# Side-chain changes in a minibinder against phytoene synthase

The target is phytoene synthase from Blastomonas, possibly a single domain of it: MVTAIFTLIRRGFWWIAPLMQAPEPPVSPLVTLASSYGDAQMRVWCQALFAFDAQIAGIVLQAREAMLAQIRLQWWHDVISKPASERPSANPVLAALLPLEAQGLDLQSALGPVIRGWEAALELEDGAAVAEFAEGRGALIAAFQPLAPMVSRDDLAGIGKAWALWDMARFHRRTPALDAAVKAAGDPTLAAPRLPRKLRPISMIARAVRLDFAQGQMDRPWGGPGVFLGLVWHGLTGR

The starting design is a minibinder of 66 residues: MDIDKLLKKMTPEVFYRILEELSEQGDEEIMEYFLKLYEKYAKKTGSPEAEKRVKIIRQYLRDMKR

Modelled complex:
């Protein structure tokens, strides 16, 4: 019931892009918009990596039995550790990762932490689990580092950590421990690294998160026309 | 993740709840993956009760195929 209401609210953001997106994947409107500002290679990487994150998120967020979620996460962990020839060939999320692997992404080292981060989200009431979630899921953004080797992996991980916390708090689950981590991640003295044009989709995500944290109003809806226009301006100009 | 530690904590009640959920979802791949993990664990630990549970489930699944 409550989830259906949030879906309707999010569709307000979708009103300007209904023809740009097939409705089946759980990938967020922010990610979808940001990805459209990447070049062809970057769009392939965004599609594959964020679809992987969404697949893993679904296991945890929809779990009725925590141990079943852990079994499903172990299946994914085992599968990404295998050579491509040993993976299920019909799985579209795995298929989308093949070009990235051919371009140098090591799936186990880059995505194993994402799986472990989401596993920690089964215990979001624990501050240590929140920290593990933020660091592990946030490694998804660091996985883009091969596309811009001059960018610090630590800078990307920091962006990812903030994004992971923000996305969870805004759209999925909130706990007092998560809210504390979100407040810490919103410290305006934290560095805001500049990213090259190649990583424009990542800088758009980082900007959206940073601006929302600066407002300090996580209880209010996100995604109005001003947010959309500001993201489009940044996507076009880098400013 | 340590899958052996997870399976060690798994009571028979949780084992059957997991299978029921997988059956409702029609997730045959994860069902087979889980049964293989559990069977391997049962053999490793020497639990005849766990091995029996797997055998009963596998027979039931075969019988469902008409």
């Amino acid at each position: 019931m409550v989830t259906a209401i949030f879906t309707l609210i999010r569709r307000g953001f979708w009103w300007i892009a209904p023809l740009m997106q097939a409705p089946e994947p759980p990938v967020s409107p922010l990610v979808t918009l940001a990805s459209s500002y990447g070049d062809a290679q970057m769009r392939v990487w965004c599609q594959a990596l964020f679809a992987f994150d969404a697949q893993i998120a679904g296991i945890v967020l929809q779990a009725r039995e925590a141990m079943l979620a852990q079994i499903r996460l172990q299946w994914w962990h085992d599968v990404i550790s295998k050579p491509a020839s040993e993976r299920p060939s019909a799985n579209p999320v795995l298929a989308a990762l093949l070009p990235l692997e051919a371009q140098g992404l090591d799936l186990q080292s880059a995505l194993g932490p994402v799986i472990r981060g989401w596993e920690a989200a089964l215990e979001l009431e624990d501050g240590a689990a929140v920290a593990e979630f933020a660091e592990g899921r946030g490694a998804l953004i660091a996985a883009f580092q091969p596309l811009a080797p001059m960018v610090s992996r630590d800078d990307l991980a920091g962006i990812g950590k903030a994004w992971a916390l923000w996305d969870m708090a805004r759209f999925h689950r909130r706990t007092p421990a998560l809210d504390a981590a979100v407040k810490a991640a919103g410290d305006p003295t934290l560095a805001a690294p500049r990213l090259p044009r190649k990583l424009r989709p990542i800088s758009m995500i980082a900007r959206a998160v940073r601006l929302d944290f600066a407002q300090g109003q996580m209880d209010r809806p996100w995604g109005g026309p001003g947010v959309f226009l500001g993201l489009v301006w940044h996507g076009l100009t880098g400013r | 993740m340590d899958i052996d530690k997870l399976l060690k904590k798994m009571t028979p009640e949780v084992f059957y709840r997991i299978l029921e959920e997988l059956s409702e979802q029609g997730d045959e791949e994860i069902m087979e993956y889980f049964l293989k993990l559990y069977e391997k664990y049962a053999k490793k630990t020497g639990s005849p009760e766990a091995e029996k549970r797997v055998k009963i489930i596998r027979q039931y699944l075969r019988d469902m195929k008409r």

The site is a mostly helical stretch of the target. It offers the nonpolar side chains of Met67, Leu68, Ile71 and Trp75, alongside the polar Gln70 and Gln74 and the charged Arg64, Glu65, Arg72, Asp78 and Glu119. The binder meets it with its first three helices and nearby loops.

All structures and binding effects described here are computed, and none has been tested by experiment. Each variant is built on and compared with the current lead, which is initially the starting design.

## Variant 1: E29N + Y33D

In the binder's third helix, Glu29 rests against target Trp75, while Tyr33 packs on target Ile71, Gln74 and Trp75 and hydrogen-bonds to Asp78. Predicted affinity is far lower, and the starting design stays. No reliable binding pose emerges. Losing the aromatic ring and placing a carboxylate near target Asp78 could both hurt, though the effect of Asn29 cannot be separated out.

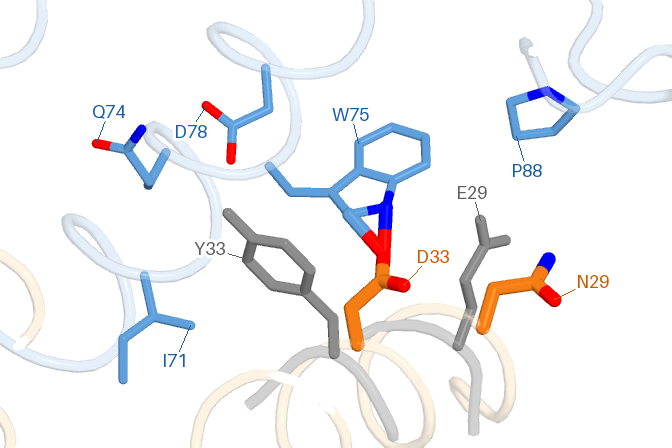
Y33D and E29N near target Ile71, Gln74, Trp75 and Asp78, with old side chains in gray, new ones in orange and target residues in blue. Only one of the repeated predictions is pictured each time, with dashes for its possible hydrogen bonds; the text counts only contacts that most of the models share.

## Variant 2: L6V + E21I

Leu6, in the binder's first helix, lies against target Met67 and Gln70. Glu21, in the second, packs on target Arg64 and Leu68 and forms a salt bridge with that arginine. The pair is expected to enhance affinity, and this variant becomes the current lead.

Val6 and Ile21 keep the same packing partners, although the salt bridge is gone. Binder Ile3 now reaches target Ile71, while binder Met1 leaves Gln70. The smaller valine may let the first helix settle differently, and isoleucine is a reasonable neighbor for Leu68, but this comparison cannot credit either change alone.

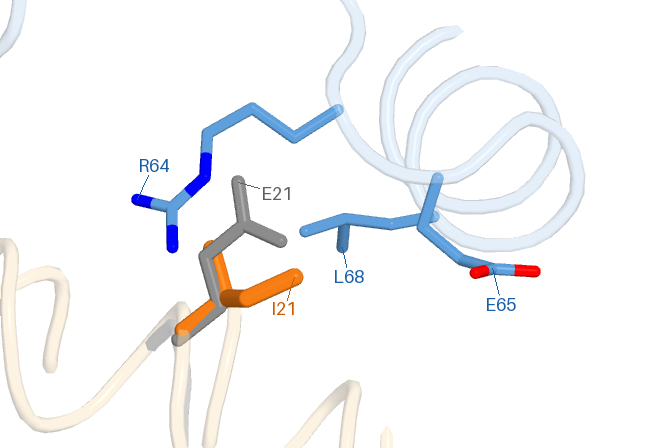
E21I beside target Arg64, Glu65 and Leu68, with the old binder superimposed on the new pose.

## Variant 3: V14I + Y33W

Val14, in the binder's second helix, touches target Glu65 and Met67. In the current lead, Tyr33 adds hydrogen bonds to the backbone of target Gln74 and Trp75 to its earlier contacts. The variant comes out far behind in the prediction.

Ile14 keeps valine's partners, and Trp33 retains the packing and the bond to Asp78, but not the backbone bonds. The binder shifts, losing contacts that include the salt bridge from its Asp27 to target Arg72. The larger ring may be hard to accommodate, though Ile14 could contribute.

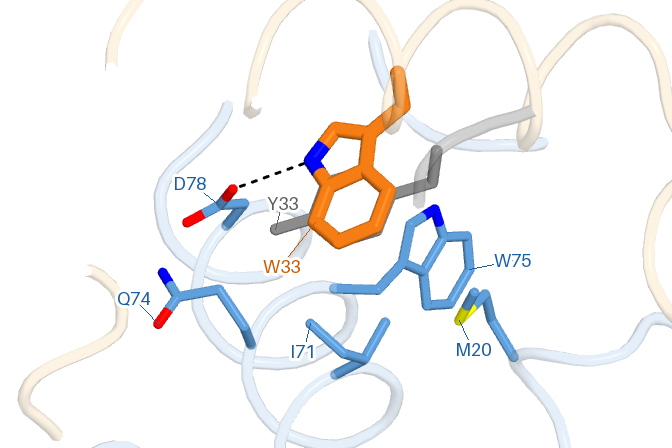
Y33W among target Ile71, Gln74, Trp75 and Asp78.

## Variant 4: S23M + I30F

Ser23, in the binder's second helix, only grazes target Gly12 and Ile16. Ile30, in the third, packs against target Arg72 and Trp75. The modelled interface deteriorates, so neither change is kept.

Met23 reaches target Leu8 and Trp14, and Phe30 adds target Leu68 and Ile71. However, binder Glu29 leaves Trp75 and binder Tyr33 loses its hold on Gln74. The added bulk may win new contacts by disturbing more useful ones.

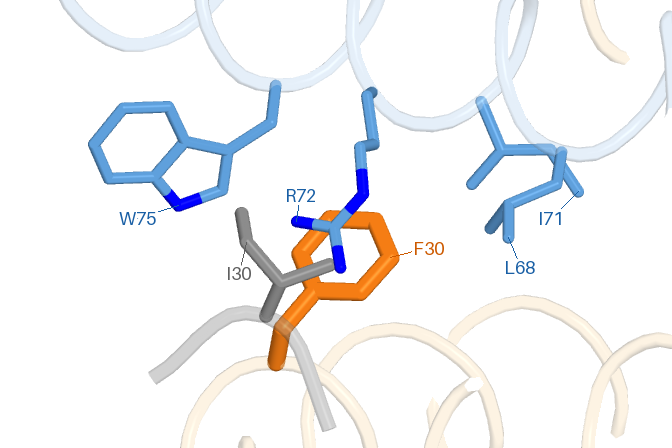
I30F with target Leu68, Ile71, Arg72 and Trp75.

## Variant 5: Y33I

This change replaces only the binder's Tyr33, which spans target Ile71, Gln74, Trp75 and Asp78. It underperforms in silico and is dropped. The pose moves, and Ile33 touches just Trp75, with no hydrogen bonds. Nonpolar character alone appears insufficient here: isoleucine lacks both the reach of the ring and its hydroxyl.

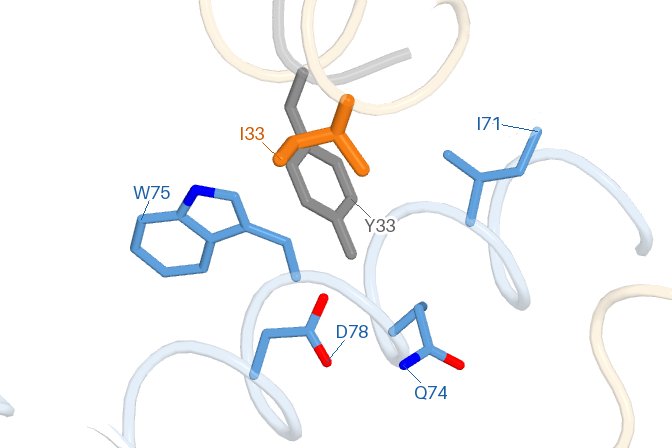
Y33I facing target Ile71, Gln74, Trp75 and Asp78.

## Variant 6: Y33W + I56V

The replacement of binder Tyr33, with its bonds to the target backbone and Asp78, is now paired with a change at Ile56, a fourth-helix residue that brushes target Phe6. Predicted affinity falls sharply.

Val56 makes no lasting target contact. Trp33 again keeps the Asp78 bond and loses the backbone bonds, and the shifted binder gives up second-helix packing on target Arg64 and Glu65. A similar result with a different partner change casts suspicion on the tryptophan, without isolating it.

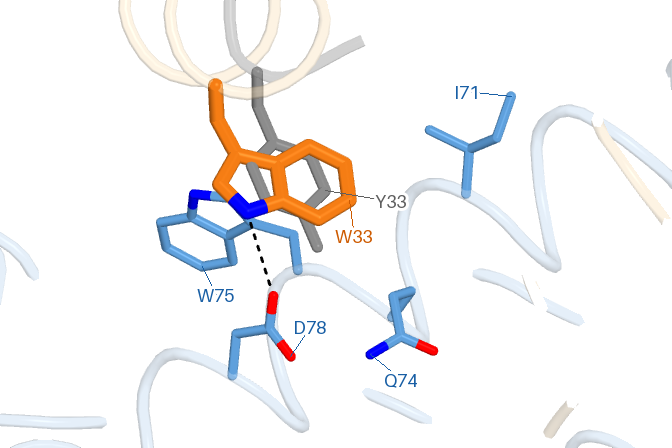
Y33W against target Ile71, Gln74, Trp75 and Asp78.

## Variant 7: M10W + Y60I

Met10, in the loop after the binder's first helix, packs on target Met67, and Tyr60, in the fourth helix, on target Phe13. These changes are expected to reduce affinity greatly. The model finds no convincing pose, so new contacts cannot be read. A rigid indole may not fit where flexible methionine does, or removing Tyr60 may cost useful aromatic packing.

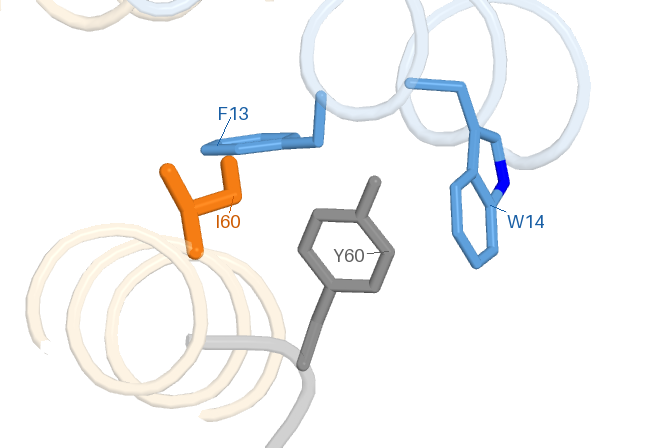
Y60I near target Phe13 and Trp14, with the variant overlaid on the earlier design's pose.

## Variant 8: M1Q + F34Y

The binder's N-terminal Met1 lies against target Leu73, Gln74 and Glu119, while Phe34, in the third helix, contacts target Ile71. The variant underperforms badly in silico, and its placement on the target is uncertain. Both changes add polarity at packing positions. Either the amide or the hydroxyl might be left without a hydrogen-bonding partner.

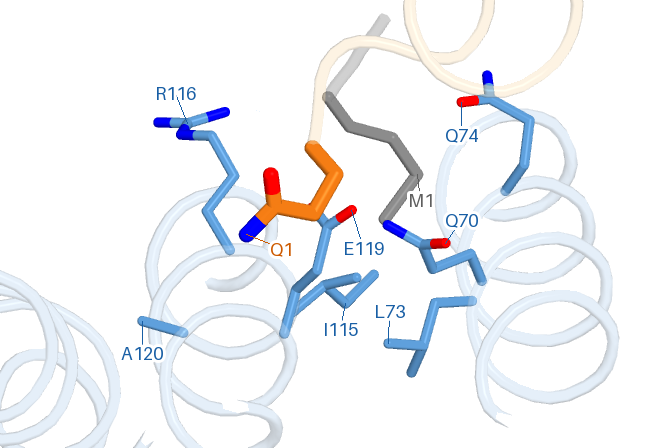
M1Q near target Leu73, Gln74 and Glu119, shown by laying the variant onto the earlier design's pose.

## Variant 9: I21Y + E24W

On the binder's second helix, Ile21 packs against target Arg64 and Leu68, and Glu24 forms a salt bridge with Arg64. The modelled interface deteriorates severely.

Tyr21 contacts target Glu65 and Leu68, and Trp24 lies on target Phe13, so neither engages Arg64. Binder Val14 also loses target Glu65 and Met67. The large rings probably suit this edge poorly, and they remove the charge pairing with the arginine.

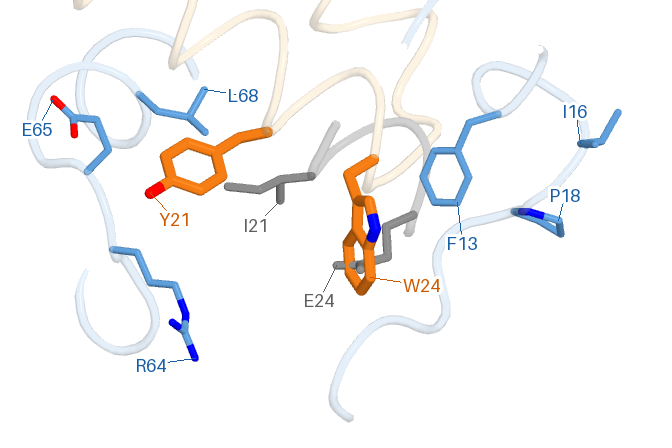
E24W and I21Y around target Phe13, Arg64, Glu65 and Leu68.

## Variant 10: I18E

Ile18, midway along the binder's second helix, packs on target Glu65, Met67 and Leu68. Predicted affinity is much lower with glutamate there. Glu18 loses Met67 and sits close to the like-charged Glu65. The pose shifts, and binder Val14 loses its contacts too. Charge repulsion and the loss of nonpolar packing are both likely causes.

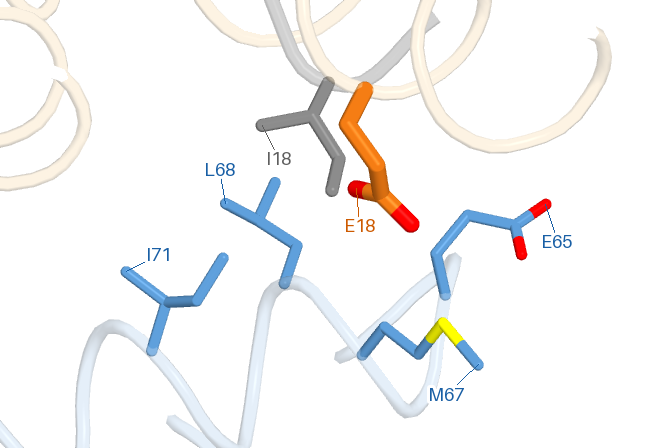
I18E next to target Glu65, Met67, Leu68 and Ile71.

## Variant 11: I18V + E24F

Here binder Ile18, which touches target Glu65, Met67 and Leu68, is shortened by a carbon, and Glu24, the partner of target Arg64, becomes aromatic. The variant comes out well behind in the prediction.

Val18 reaches only Leu68, Phe24 finds no stable partner, and binder Ile21 slips off Arg64. Thinner packing and the lost salt bridge could each explain the drop.

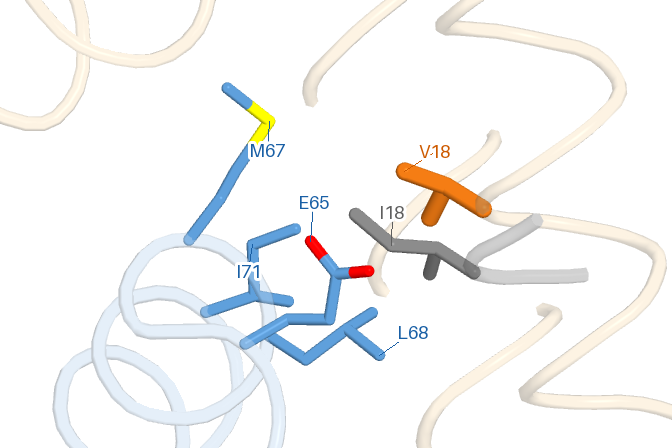
I18V with target Glu65, Met67, Leu68 and Ile71.

## Variant 12: L22Y + Q25I

Toward the end of the binder's second helix, Leu22 packs on target Leu68 and Gln25 hydrogen-bonds to target Arg72. The pair is expected to reduce affinity substantially.

Tyr22 still touches Leu68, but Ile25 cannot replace the hydrogen bond and makes no consistent contact. The binder moves, with its Ile3 leaving target Ile71 and its Val14 and Ile18 leaving Glu65. Extra bulk, the missing polar link or both may be responsible.

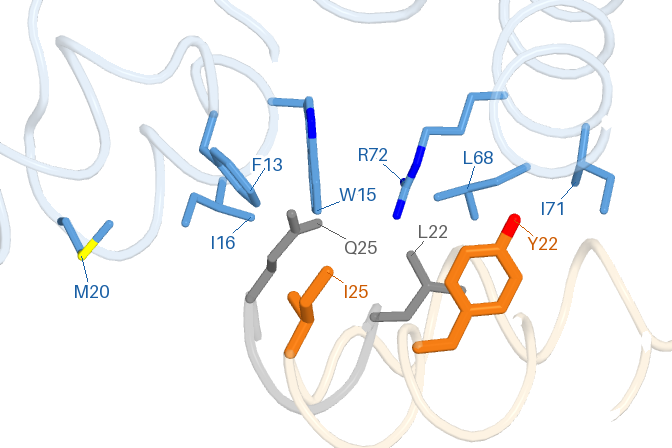
Q25I and L22Y near target Leu68, Ile71 and Arg72.

## Variant 13: E29M

In the current lead, Glu29 of the binder's third helix both packs on and hydrogen-bonds to target Trp75. Methionine outperforms it in silico, and the change is carried into a new lead.

Met29 keeps the packing without the hydrogen bond, and the pose adjusts. Its flexible, sulfur-containing side chain plausibly suits the indole ring better, and avoids the cost of drawing a carboxylate partly out of water.

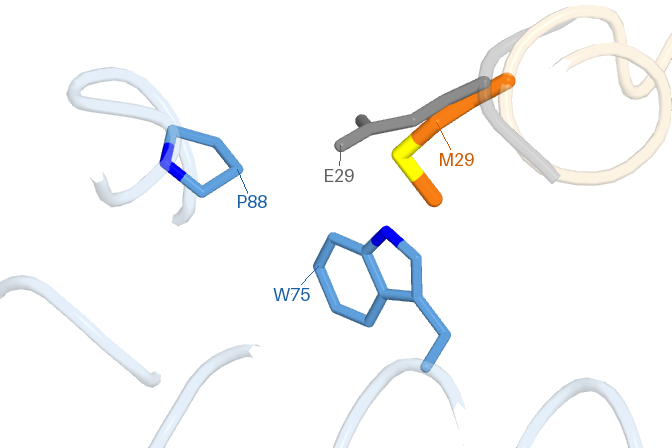
E29M beside target Trp75 and Pro88.

## Variant 14: I30L

The neighboring binder residue, Ile30, sits against target Arg72 and Trp75. With leucine, its isomer, predicted affinity is far lower.

Leu30 has the same partners, but the pose shifts. Binder Ile18 loses target Glu65, and new contacts form with target Ile5 and Trp14. These differences do not readily explain so large a drop, although isoleucine's branching close to the backbone may help position the helix.

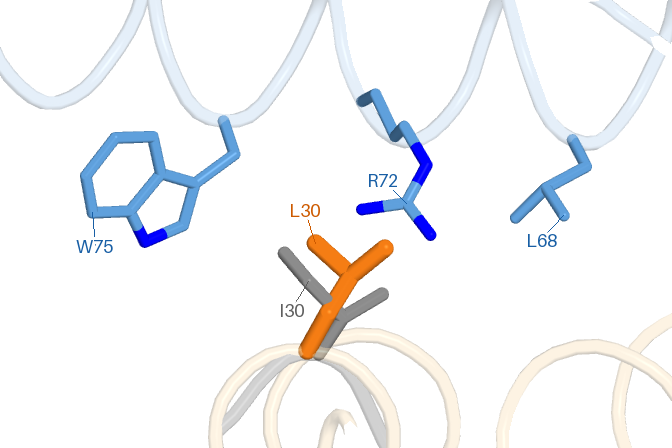
I30L by target Leu68, Arg72 and Trp75, with the old binder aligned to the new pose.

## Variant 15: I21E

This change returns binder Ile21, which packs on target Arg64 and Leu68, to its original glutamate. Predicted affinity is essentially unchanged, and the current lead keeps isoleucine.

Glu21 preserves the packing and restores the salt bridge with Arg64, while target Glu65 trades a contact with binder Val14 for one with Arg17. Charge pairing and nonpolar packing seem about equally useful here. This hints that L6V mattered more in variant 2, although the background now includes Met29.

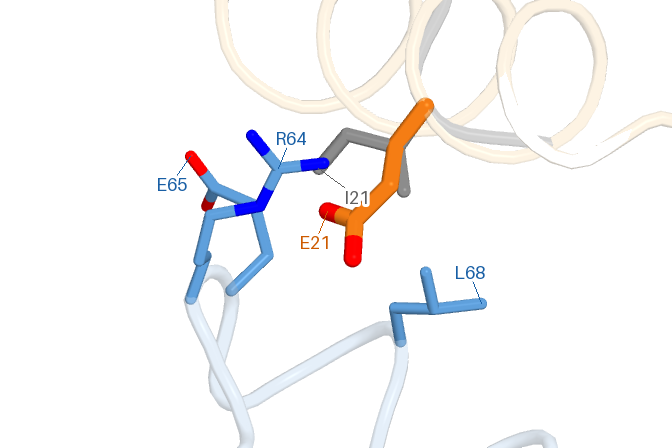
I21E alongside target Arg64, Glu65 and Leu68, with the old binder placed on the new pose.

## The resulting design

The best design overall is variant 13, carrying L6V + E21I + E29M. Its predicted affinity is far higher than that of the starting design, and its interface is modelled with confidence.

Its sequence is: MDIDKVLKKMTPEVFYRILEILSEQGDEMIMEYFLKLYEKYAKKTGSPEAEKRVKIIRQYLRDMKR

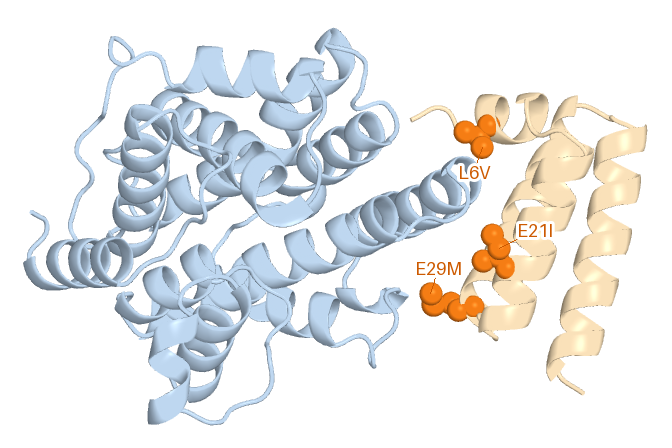
The whole final complex, with the target in pale blue, the binder in pale orange and side chains that differ from the start as orange spheres.

## What the target wants from a binder

The predictions favor closely fitted nonpolar side chains over the target's Met67, Leu68, Ile71 and Trp75. Binder Val6, Met10, Val14 and Ile18 surround Met67, Ile18 and Leu22 cover Leu68, and Ile3, Phe34 and Leu37 meet Ile71. At Trp75, the favored residues are methionine at binder position 29, isoleucine at 30 and tyrosine at 33, which combines ring packing with hydrogen bonds to the target backbone and Asp78. Single changes support the choices at 18, 29, 30 and 33 most directly.

Around this center, the favored design keeps polar partners for the target's charges: binder Arg17 for Glu65, Glu24 for Arg64, and Gln25 and Asp27 for Arg72. Binder position 21 accepts either isoleucine or glutamate.

The predictions argue against acidic side chains near target Glu65 or Asp78, and against even a conservative swap at binder Ile30. Paired changes also suggest avoiding larger aromatic rings along the interface, added polarity at binder positions 1 and 34, and nonpolar replacements at 24 and 25.